# Nanobody edits against a lysine- and arginine-rich helical site on ribosomal protein uS4

The target is the small ribosomal subunit protein uS4 from Agathobacter rectalis. The site is mostly helical and crowded with lysines and arginines, with a few greasy and aromatic side chains between them and very little acid. So the chemical problem is twofold: a binder has to answer a lot of positive charge and still find something to pack against.

The binder is a nanobody, numbered sequentially along the chain shown. Every structure here, and every rise, fall or tie in binding, is a computed estimate rather than a measurement.

Target sequence: MAVNKVPVLKRCRSLGLEPSYLGYDKKSRRNLTRANRKVSEYGLQLREKQKAKFIYGVLEKPFRNYYKKADQMKGLTGLNLMTILESRIDNVIFRLGFARTRKEARQIVDHKFVTVNGKVVNIPSYLVKAGDVIEIKESKKNTQRMKDIVEVAGGRIVPEWLDVDAEKLQGTVKDLPTREQIDVPVDEMLIVELYSK

Starting binder sequence: QVQLQESGGGLEQPGGSLRLSCATSGVTSNIFLMGWYRQAPGKQRELVATFNVDGDTKYADFVEGRFTISRDNAKNTVYLQMNGLRPEDTAVYYCHAERLDGDFTDSSQYWGQGTQVTVSS

Predicted complex (target, then binder):
């Protein structure tokens, strides 16, 4: 995707979404007006899945596995799916303001910048639990990279289900999120409908 | 903008075969759904087969295993292999694509000009 040259923030604004979508999940109305007519119902469901996968940076195989897990859990499958996706450590690092994008958050996790309860976690798909303490490793806190990240992302609104101590570059998972606490513009019911066929 | 060009239509006998091709050109990034529709005279356009970006295929019930959709990623071309042709398969066959914008929040669809398939008894 050759998006580095495109002003993503302006195109994503048509959704009325948080800056987290404006920089990386750029929204644009294409100048291809002739092709901008209605889409199939299957296409709408499929689009919603592709949007969720794009936002969280999850490929089809793990995404389908998350759906299967969500479907087997008590409660609403769509909510369970969104909770699983939101609980990924790469997403949490992004939400805490310790990365400028979820893609960068994955790199930070891969590069062993992150501890959970004092132990290094280098798997971006690690699912956090209530009570987890997530911290940028002490040896990495004063790197130029982390200083640059904090300058750009440090003002990010942290969702209510997380606490952040910006000075320590530390976050705490209070509880796993409710749907209202997941600020992601995805209609998860369309995704459930797509997979339940 | 995406441009779709069908080829491979023609006249065939019942039980015969045709292979339809749909070449894509223009802005082809983020095409996430492609497939074939058909429209017989006096009837509504109906789905024949689709192939999505995740590797899933869907076929209309009337296909009954006779048609196979496939893709050549290197050529940006989608095929419909049509075997066991019947007179009721006579229609204009349209290539169809849906494309996501770069932030995946909106989409557009595109149609080819159509290729005639005629199966005469």
């Amino acid at each position: 995707m050759a998006v580095n040259k495109v002003p993503v923030l302006k195109r994503c604004r048509s959704l009325g979404l948080e800056p987290s979508y404006l920089g990386y999940d750029k929204k644009s109305r294409r100048n291809l007006t002739r092709a901008n007519r209605k889409v199939s119902e299957y296409g709408l469901q499929l689009r919603e899945k592709q949007k969720a996968k794009f936002i969280y940076g999850v490929l089809e195989k793990p995404f389908r596995n998350y759906y299967k897990k969500a479907d087997q859990m008590k409660g609403l499958t769509g909510l369970n799916l969104m909770t699983i996706l939101e609980s990924r450590i790469d997403n949490v690092i992004f939400r805490l303001g310790f990365a400028r994008t979820r893609k960068e958050a994955r790199q930070i996790v891969d590069h062993k910048f992150v501890t959970v309860n004092g132990k290094v976690v280098n798997i971006p798909s690690y699912l956090v639990k209530a009570g987890d303490v997530i911290e940028i490793k002490e040896s990495k806190k004063n790197t130029q990279r982390m200083k640059d990240i904090v300058e750009v992302a440090g003002g990010r609104i942290v969702p209510e289900w997380l606490d952040v101590d910006a000075e320590k570059l530390q976050g705490t998972v209070k509880d796993l999120p409710t749907r209202e606490q997941i600020d992601v513009p995805v209609d998860e019911m369309l995704i459930v409908e797509l997979y339940s066929k | 903008q995406v441009q779709l060009q069908e080829s491979g239509g023609g006249l065939e006998q019942p039980g015969g075969s045709l292979r339809l091709s749909c070449a894509t050109s223009g802005v082809t990034s983020n095409i996430f759904l492609m497939g074939w529709y058909r429209q017989a005279p006096g009837k509504q356009r109906e789905l024949v087969a689709t192939f999505n970006v995740d590797g899933d295929t869907k076929y209309a019930d009337f296909v009954e295993g006779r048609f196979t959709i496939s893709r050549d990623n290197a050529k940006n071309t989608v095929y419909l292999q049509m075997n066991g042709l019947r007179p009721e398969d006579t229609a204009v066959y349209y290539c169809h694509a849906e494309r996501l914008d770069g932030d995946f929040t909106d989409s557009s669809q595109y149609w080819g000009q159509g290729t005639q398939v005629t199966v005469s008894s």

The starting design is the first baseline. Each step edits the current baseline, which changes only when a step replaces it.

## 1. R99D and Q109F

The model suggests that R99D together with Q109F leaves affinity for the target much lower than before, so the baseline stays. Both residues are in CDR3. In the baseline, R99 has no steady target contact, while the Q109 side chain H-bonds to the backbone of the target's K38. Phenylalanine can't make that H-bond, which may be part of the problem. The model doesn't settle on a placement for the variant, so the two edits can't be separated.

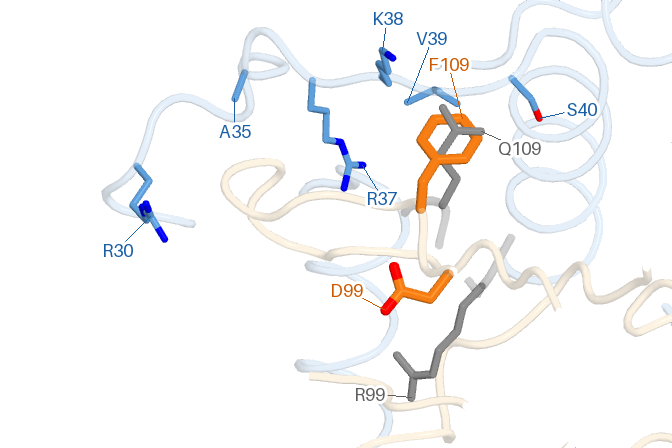
Close-up of R99D and Q109F, with the old side chains in gray, the new ones in orange and target residues R30, A35, R37, K38, V39 and S40 in blue. In every panel, a dashed line is a polar contact in that particular model; the text goes by what most predictions agree on, which may be fewer bonds.

## 2. N52R and Q109W

As a variant of the baseline, N52R plus Q109W is predicted to be a far weaker binder of the target, and it isn't carried forward. N52, in CDR2, H-bonds to the target's Y42 and packs against its L46; Q109 holds the K38 backbone. An arginine at 52 adds positive charge to an already positive neighborhood, a plausible cost. No reliable new contacts can be read, and the pair shares the blame.

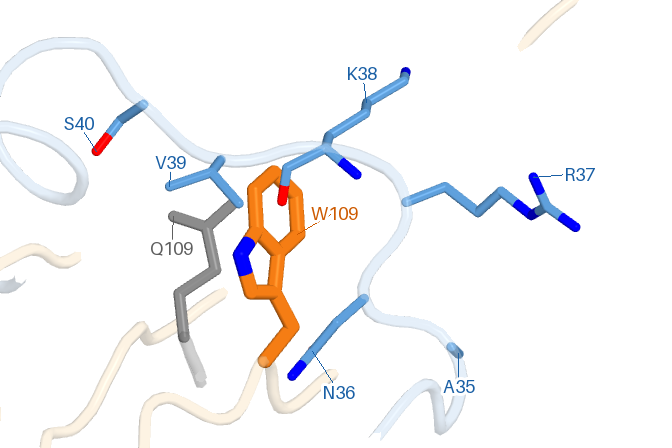
Close-up of Q109W, with target residues A35, N36, R37, K38, V39 and S40.

## 3. F32I and G102P

Bottom line on F32I with G102P: much poorer predicted binding, and the baseline is kept. F32, in CDR1, packs against the target's G43, L46 and R47. G102, in CDR3, has no steady contact. Isoleucine is still greasy but loses the aromatic ring, while proline stiffens the backbone where glycine left it flexible. Either could hurt; with no trustworthy pose, this step can't say which.

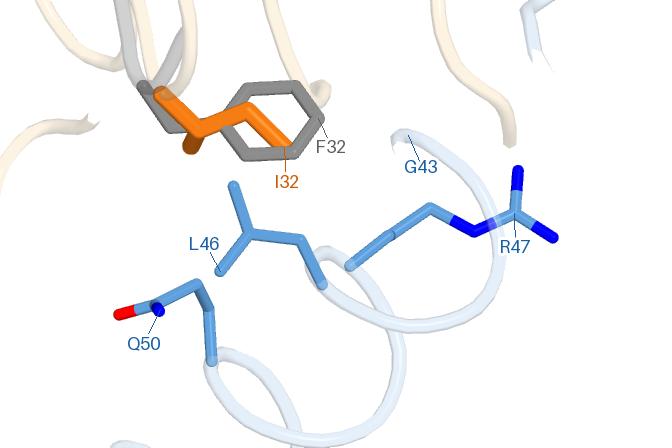
Close-up of F32I, laid onto the earlier design's pose, with target residues G43, L46, R47 and Q50.

## 4. D54R and T105E

What happens to predicted binding with D54R and T105E is that it goes down, by a lot, so the baseline holds. In CDR2, D54 forms salt bridges with the target's K49 and K53 and H-bonds to its Q50, though it also sits near the like-charged E60. Arginine reverses the charge facing two lysines, which likely hurts. T105, in CDR3, only grazes the target's R47 and K51. The variant has no dependable pose, and T105E isn't tested alone.

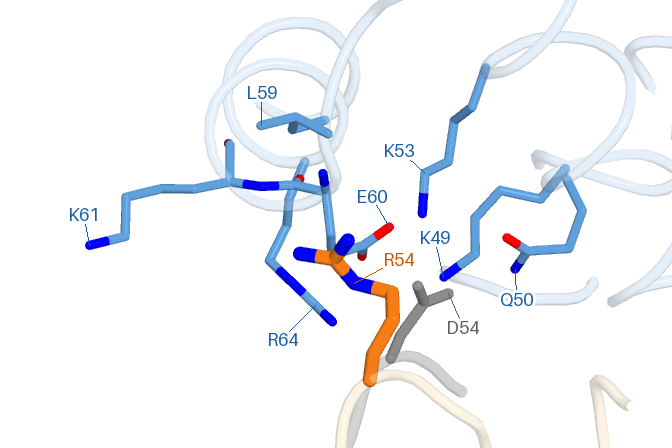
Close-up of D54R, laid onto the earlier design's pose, with target residues K49, Q50, K53, L59, E60, K61 and R64.

## 5. D56I

D56I: a much worse binder, by prediction, and not adopted. This one is a single edit, so the result belongs to it. D56, in CDR2, makes a salt bridge with the target's R64. Isoleucine has no charge to offer that arginine, which is the likeliest reason for the loss, although the model gives no firm pose to confirm it.

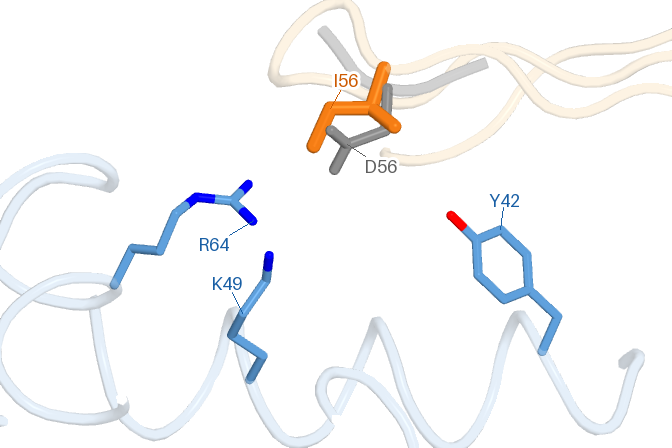
Close-up of D56I, laid onto the earlier design's pose, with target residues Y42, K49 and R64.

## 6. D54Y and D56W

The model suggests that D54Y combined with D56W leaves affinity far lower than before; the baseline is unchanged. The pair removes both acids just described, D54 facing the target's K49 and K53 and D56 facing its R64. Aromatic rings can pack, but they don't replace the lost negative charge, and that probably matters here. The new side chains have no clear placement.

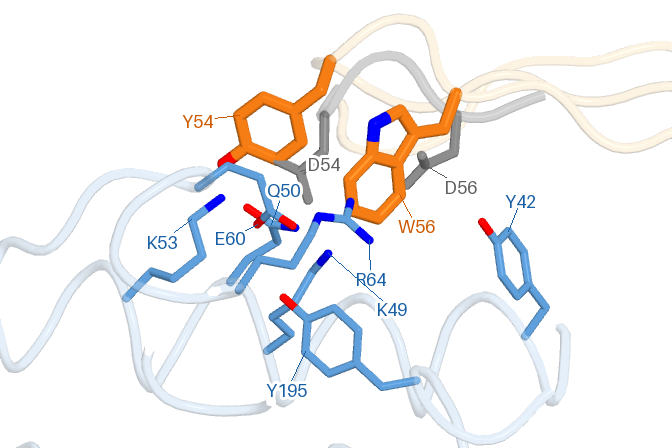
Close-up of D54Y and D56W, laid onto the earlier design's pose, with target residues Y42, K49, Q50, K53, E60, R64 and Y195.

## 7. L33W and D103V

As a variant of the baseline, L33W plus D103V is predicted to be a weaker binder of the target, so it is set aside. L33, in CDR1, packs against the target's Y42 and L46. D103, in CDR3, has no steady contact. Tryptophan is greasy too but much bulkier, and may not fit the space leucine fills. The variant's contacts are unresolved, and D103V may contribute.

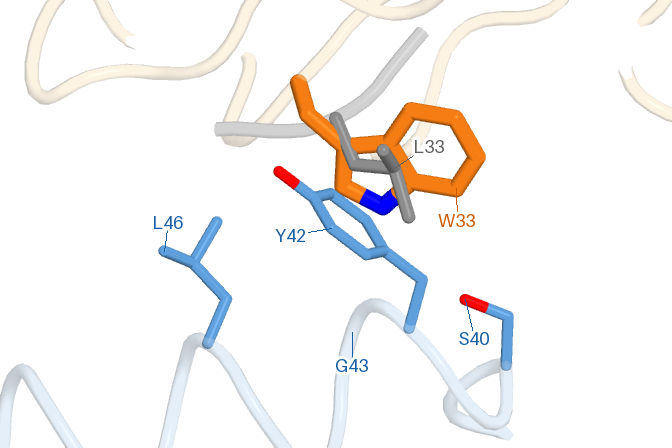
Close-up of L33W, with target residues S40, Y42, G43 and L46.

## 8. L33V and R99N

Bottom line on L33V with R99N: much poorer predicted binding, with no change of baseline. Valine keeps L33's greasy character but is smaller, so it may reach the target's Y42 and L46 less well. R99 had no steady contact to lose. Again the model commits to no pose, so the size argument is only a guess, and the edits remain entangled.

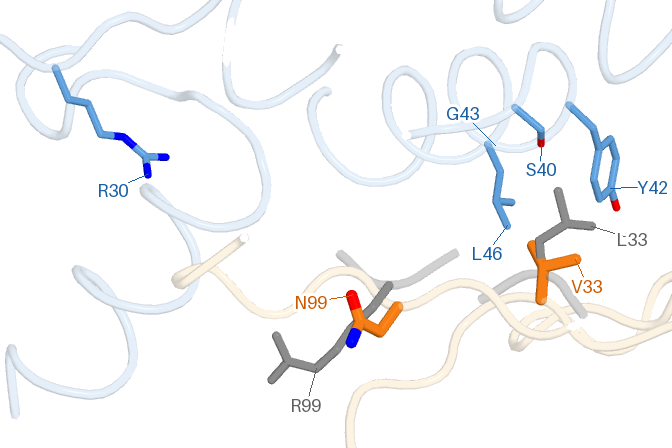
Close-up of L33V and R99N, with target residues R30, S40, Y42, G43 and L46.

## 9. K58L and D103S

What happens to predicted binding with K58L and D103S is that it goes up, and this pair becomes the new baseline. In CDR2, residue 58 packs against the target's Y42 both as lysine and as leucine. In CDR3, S103 merely brushes the target's K51, where D103 had no steady contact. The pose shifts somewhat. These contacts don't explain the gain, and nothing here says which edit earns it.

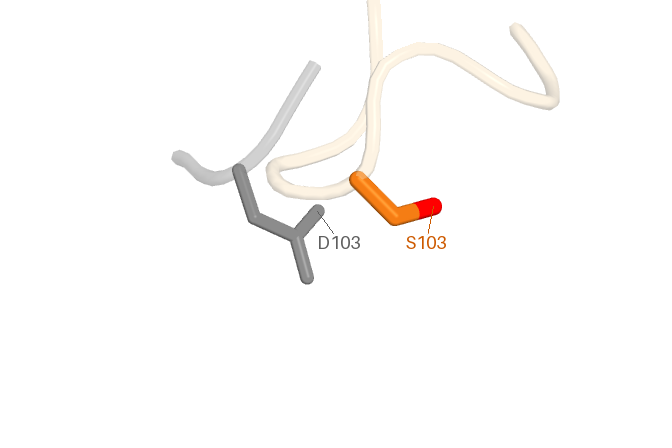
Close-up of D103S, with the old binder laid onto the new pose and no target residue close enough to be drawn.

## 10. D54P and F104T

D54P with F104T: a much worse binder, as modelled, so the step 9 design remains the baseline. D54 gives up its charge to the target's K49 and K53, and F104, in CDR3, gives up an aromatic ring that packs against the target's Q50, K51 and F54. Losing either could plausibly hurt. The variant has no credible pose, and the edits aren't separated.

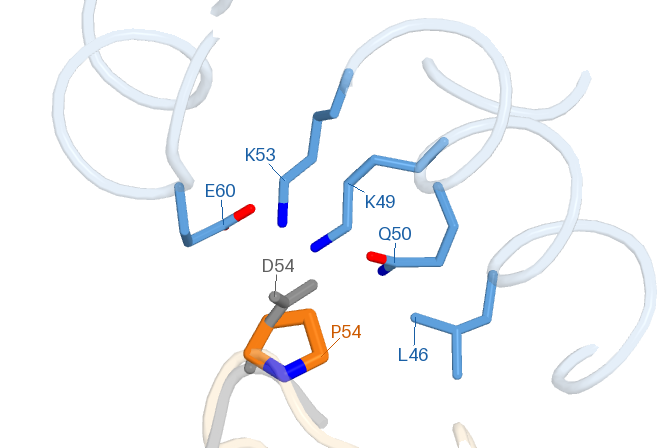
Close-up of D54P, laid onto the earlier design's pose, with target residues L46, K49, Q50, K53 and E60.

## 11. F32L

The model suggests that F32L leaves affinity for the target about where it was, and the baseline is not replaced. L32 still packs against the target's G43 and L46 but loses R47. The pose shifts, and L58 now also packs against the target's K38 and V39, while the backbone of binder L47 H-bonds to N36. Those gains may offset the smaller contact at 32.

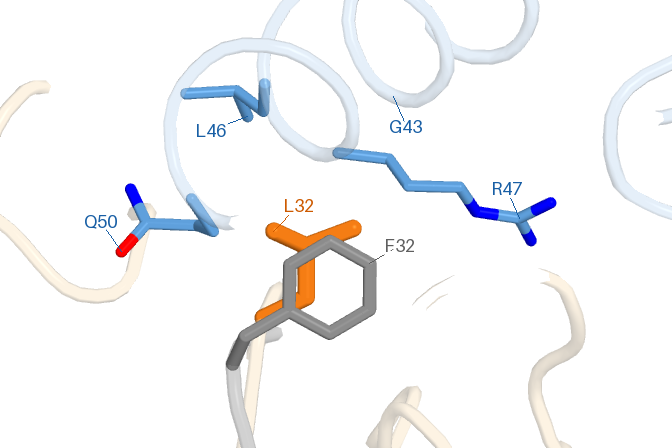
Close-up of F32L, with target residues G43, L46, R47 and Q50.

## 12. L33Y and G102P

As a variant of the baseline, L33Y plus G102P is predicted to be a far weaker binder of the target, and the baseline stands. Tyrosine brings bulk and a polar hydroxyl to a spot where L33 packs against the target's Y42 and L46, which may suit it poorly. G102P is also present, as it was in step 3, and proline's rigidity is an equally fair suspect. No usable pose decides between them.

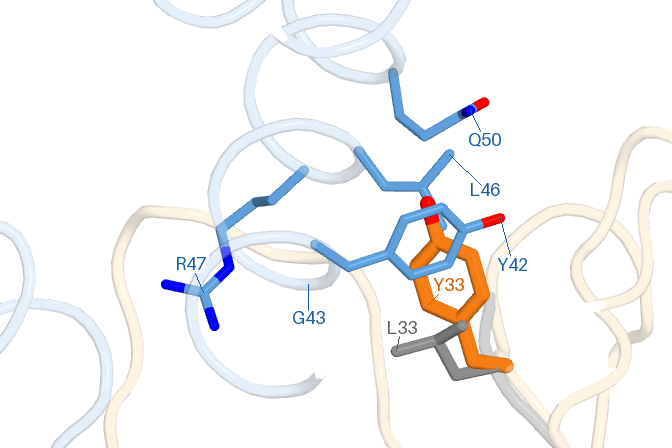
Close-up of L33Y, laid onto the earlier design's pose, with target residues Y42, G43, L46, R47 and Q50.

## 13. N52D

Bottom line on N52D: improved predicted binding, and a new baseline. It is a single edit, so the gain is its own. D52 keeps the H-bond to the target's Y42 and the packing on L46, and now packs on Y42 as well. An added negative charge should also suit such a basic surface. The pose shifts, letting the side chain of binder Q44 H-bond to the backbone of the target's N31.

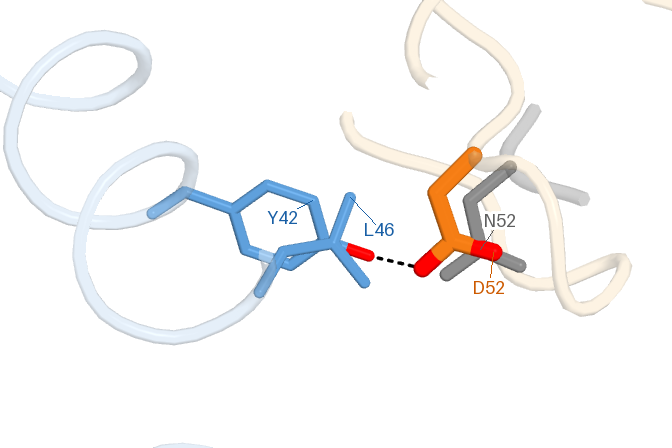
Close-up of N52D, with target residues Y42 and L46.

## 14. L58R

What happens to predicted binding with L58R is that it stays put, more or less, so the baseline does too. L58 packs on the target's K38, V39 and Y42. R58 keeps Y42, and its side chain H-bonds to the backbone of L194, but it sits near the like-charged K197. Framework contacts from Q44 and R45 to the target's N31, T33 and N36 disappear. Gains and losses seem to balance.

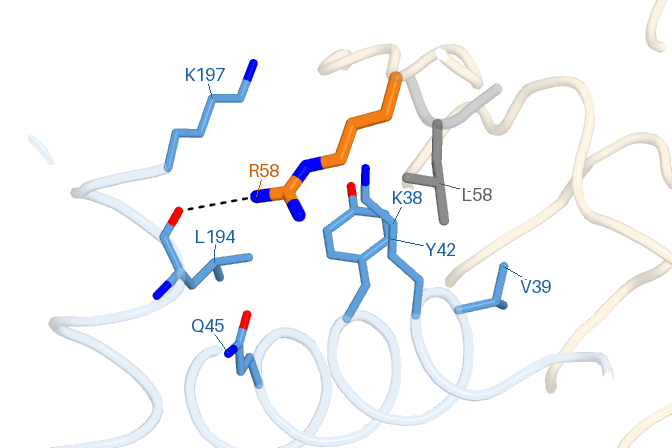
Close-up of L58R, with target residues K38, V39, Y42, Q45, L194 and K197.

## 15. F32L and L58R

F32L with L58R: roughly no change in predicted binding, and nothing is carried forward. L32 keeps all three of F32's partners on the target, G43, L46 and R47. R58 still packs on Y42 and again lies near K197, and the same framework contacts go missing. Leucine seems greasy enough to stand in for phenylalanine here.

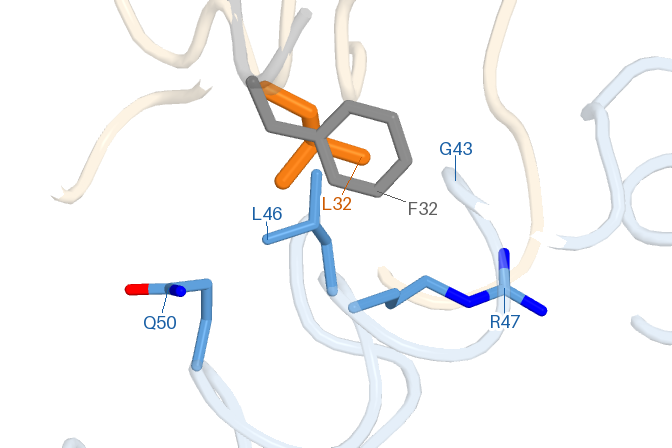
Close-up of F32L, with the old binder laid onto the new pose and target residues G43, L46, R47 and Q50.

## 16. G102W and F104Y

The model suggests that G102W together with F104Y leaves affinity about where it was, so the step 13 design is still the baseline. W102, like G102, just skims the target's F54. Y104 packs on Q50, K51 and F54 exactly as F104 does. Keeping the aromatic ring probably explains why 104 tolerates the swap.

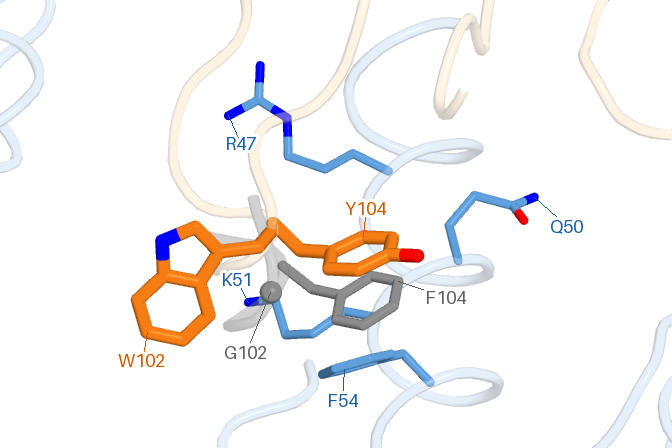
Close-up of G102W and F104Y, with target residues R47, Q50, K51 and F54.

## 17. D52Q

As a variant of the baseline, D52Q is predicted to be a weaker binder of the target, and it is dropped. D52's H-bond to the target's Y42 and its packing on Y42 and L46 are gone; Q52 packs on Q50 instead, in a different pose. Glutamine is polar but uncharged, so losing the acid on this basic surface is a likely factor.

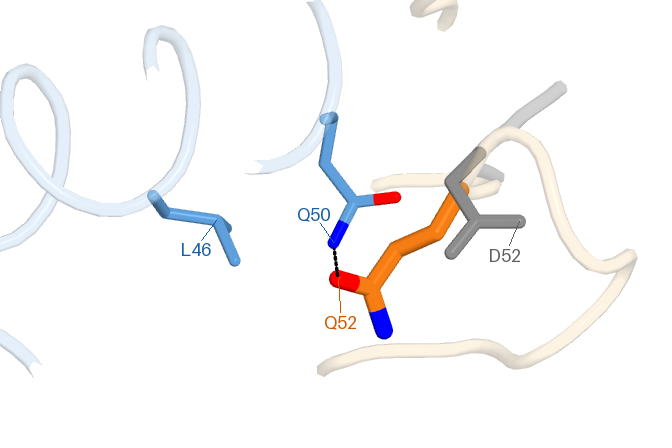
Close-up of D52Q, with the old binder laid onto the new pose and target residues L46 and Q50.

## 18. L100V and T105I

Bottom line on L100V with T105I: improved predicted binding, and the pair joins the baseline. Locally, contact thins out: V100 and I105 each only touch the edge of the target's R47, and L100's packing on Q50 and T105's backbone H-bond to R47 are lost. But the pose shifts, and E98 now forms a salt bridge with R47. That paired charge may be what helps; the split between the two edits is unknown.

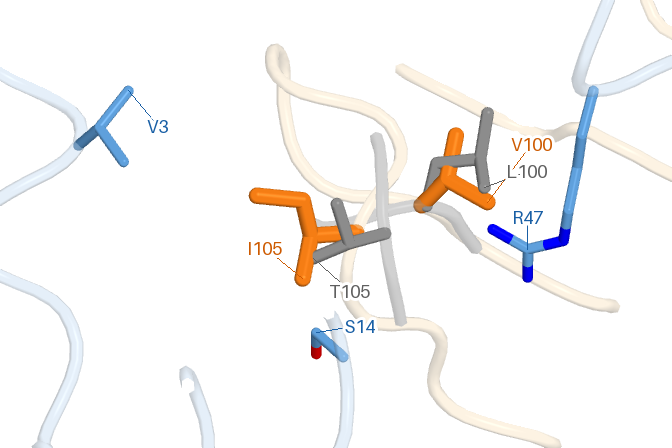
Close-up of L100V and T105I, with the old binder laid onto the new pose and target residues V3, S14 and R47.

## The overall best

The best design is the one from step 18, carrying K58L, D103S, N52D, L100V and T105I. It is predicted to bind far more strongly than the start.

Final binder sequence: QVQLQESGGGLEQPGGSLRLSCATSGVTSNIFLMGWYRQAPGKQRELVATFDVDGDTLYADFVEGRFTISRDNAKNTVYLQMNGLRPEDTAVYYCHAERVDGSFIDSSQYWGQGTQVTVSS

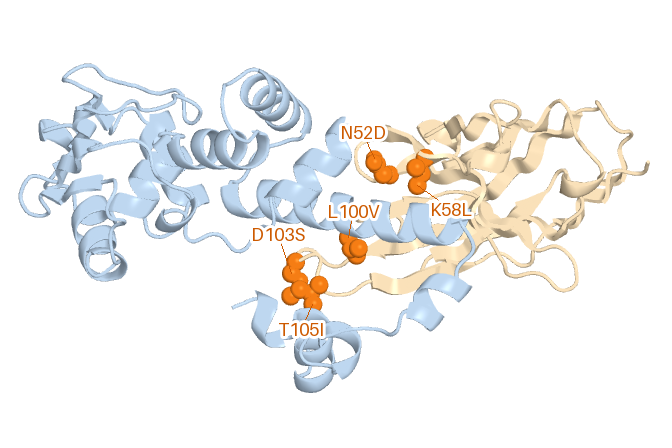
The whole final complex, with the target in pale blue, the binder in pale orange and the side chains that differ from the start as orange spheres.

## What this target wants from a binder

The predictions favor acids in CDR2. Position 56 has the clearest case for a negative charge, facing the target's R64, since D56I fails alone. Position 52 favors aspartate over both asparagine and glutamine in single edits. At 54, every replacement tried does much worse, but always alongside another edit; the salt bridges to K49 and K53 still argue for keeping aspartate. In CDR3, E98 is worth keeping for its modelled pairing with R47.

Between the charges, the site wants greasy contact. Position 32 accepts phenylalanine or leucine, and 104 appears to accept phenylalanine or tyrosine. Leucine at 33 is the safe choice, though its replacements were never tested alone. Position 58 takes leucine or arginine about equally well.

Avoid removing or reversing the CDR2 acids. Be wary of proline at 102 and of aromatic replacements at 109, which appear only in poorly predicted pairs, so the suspicion is unproven.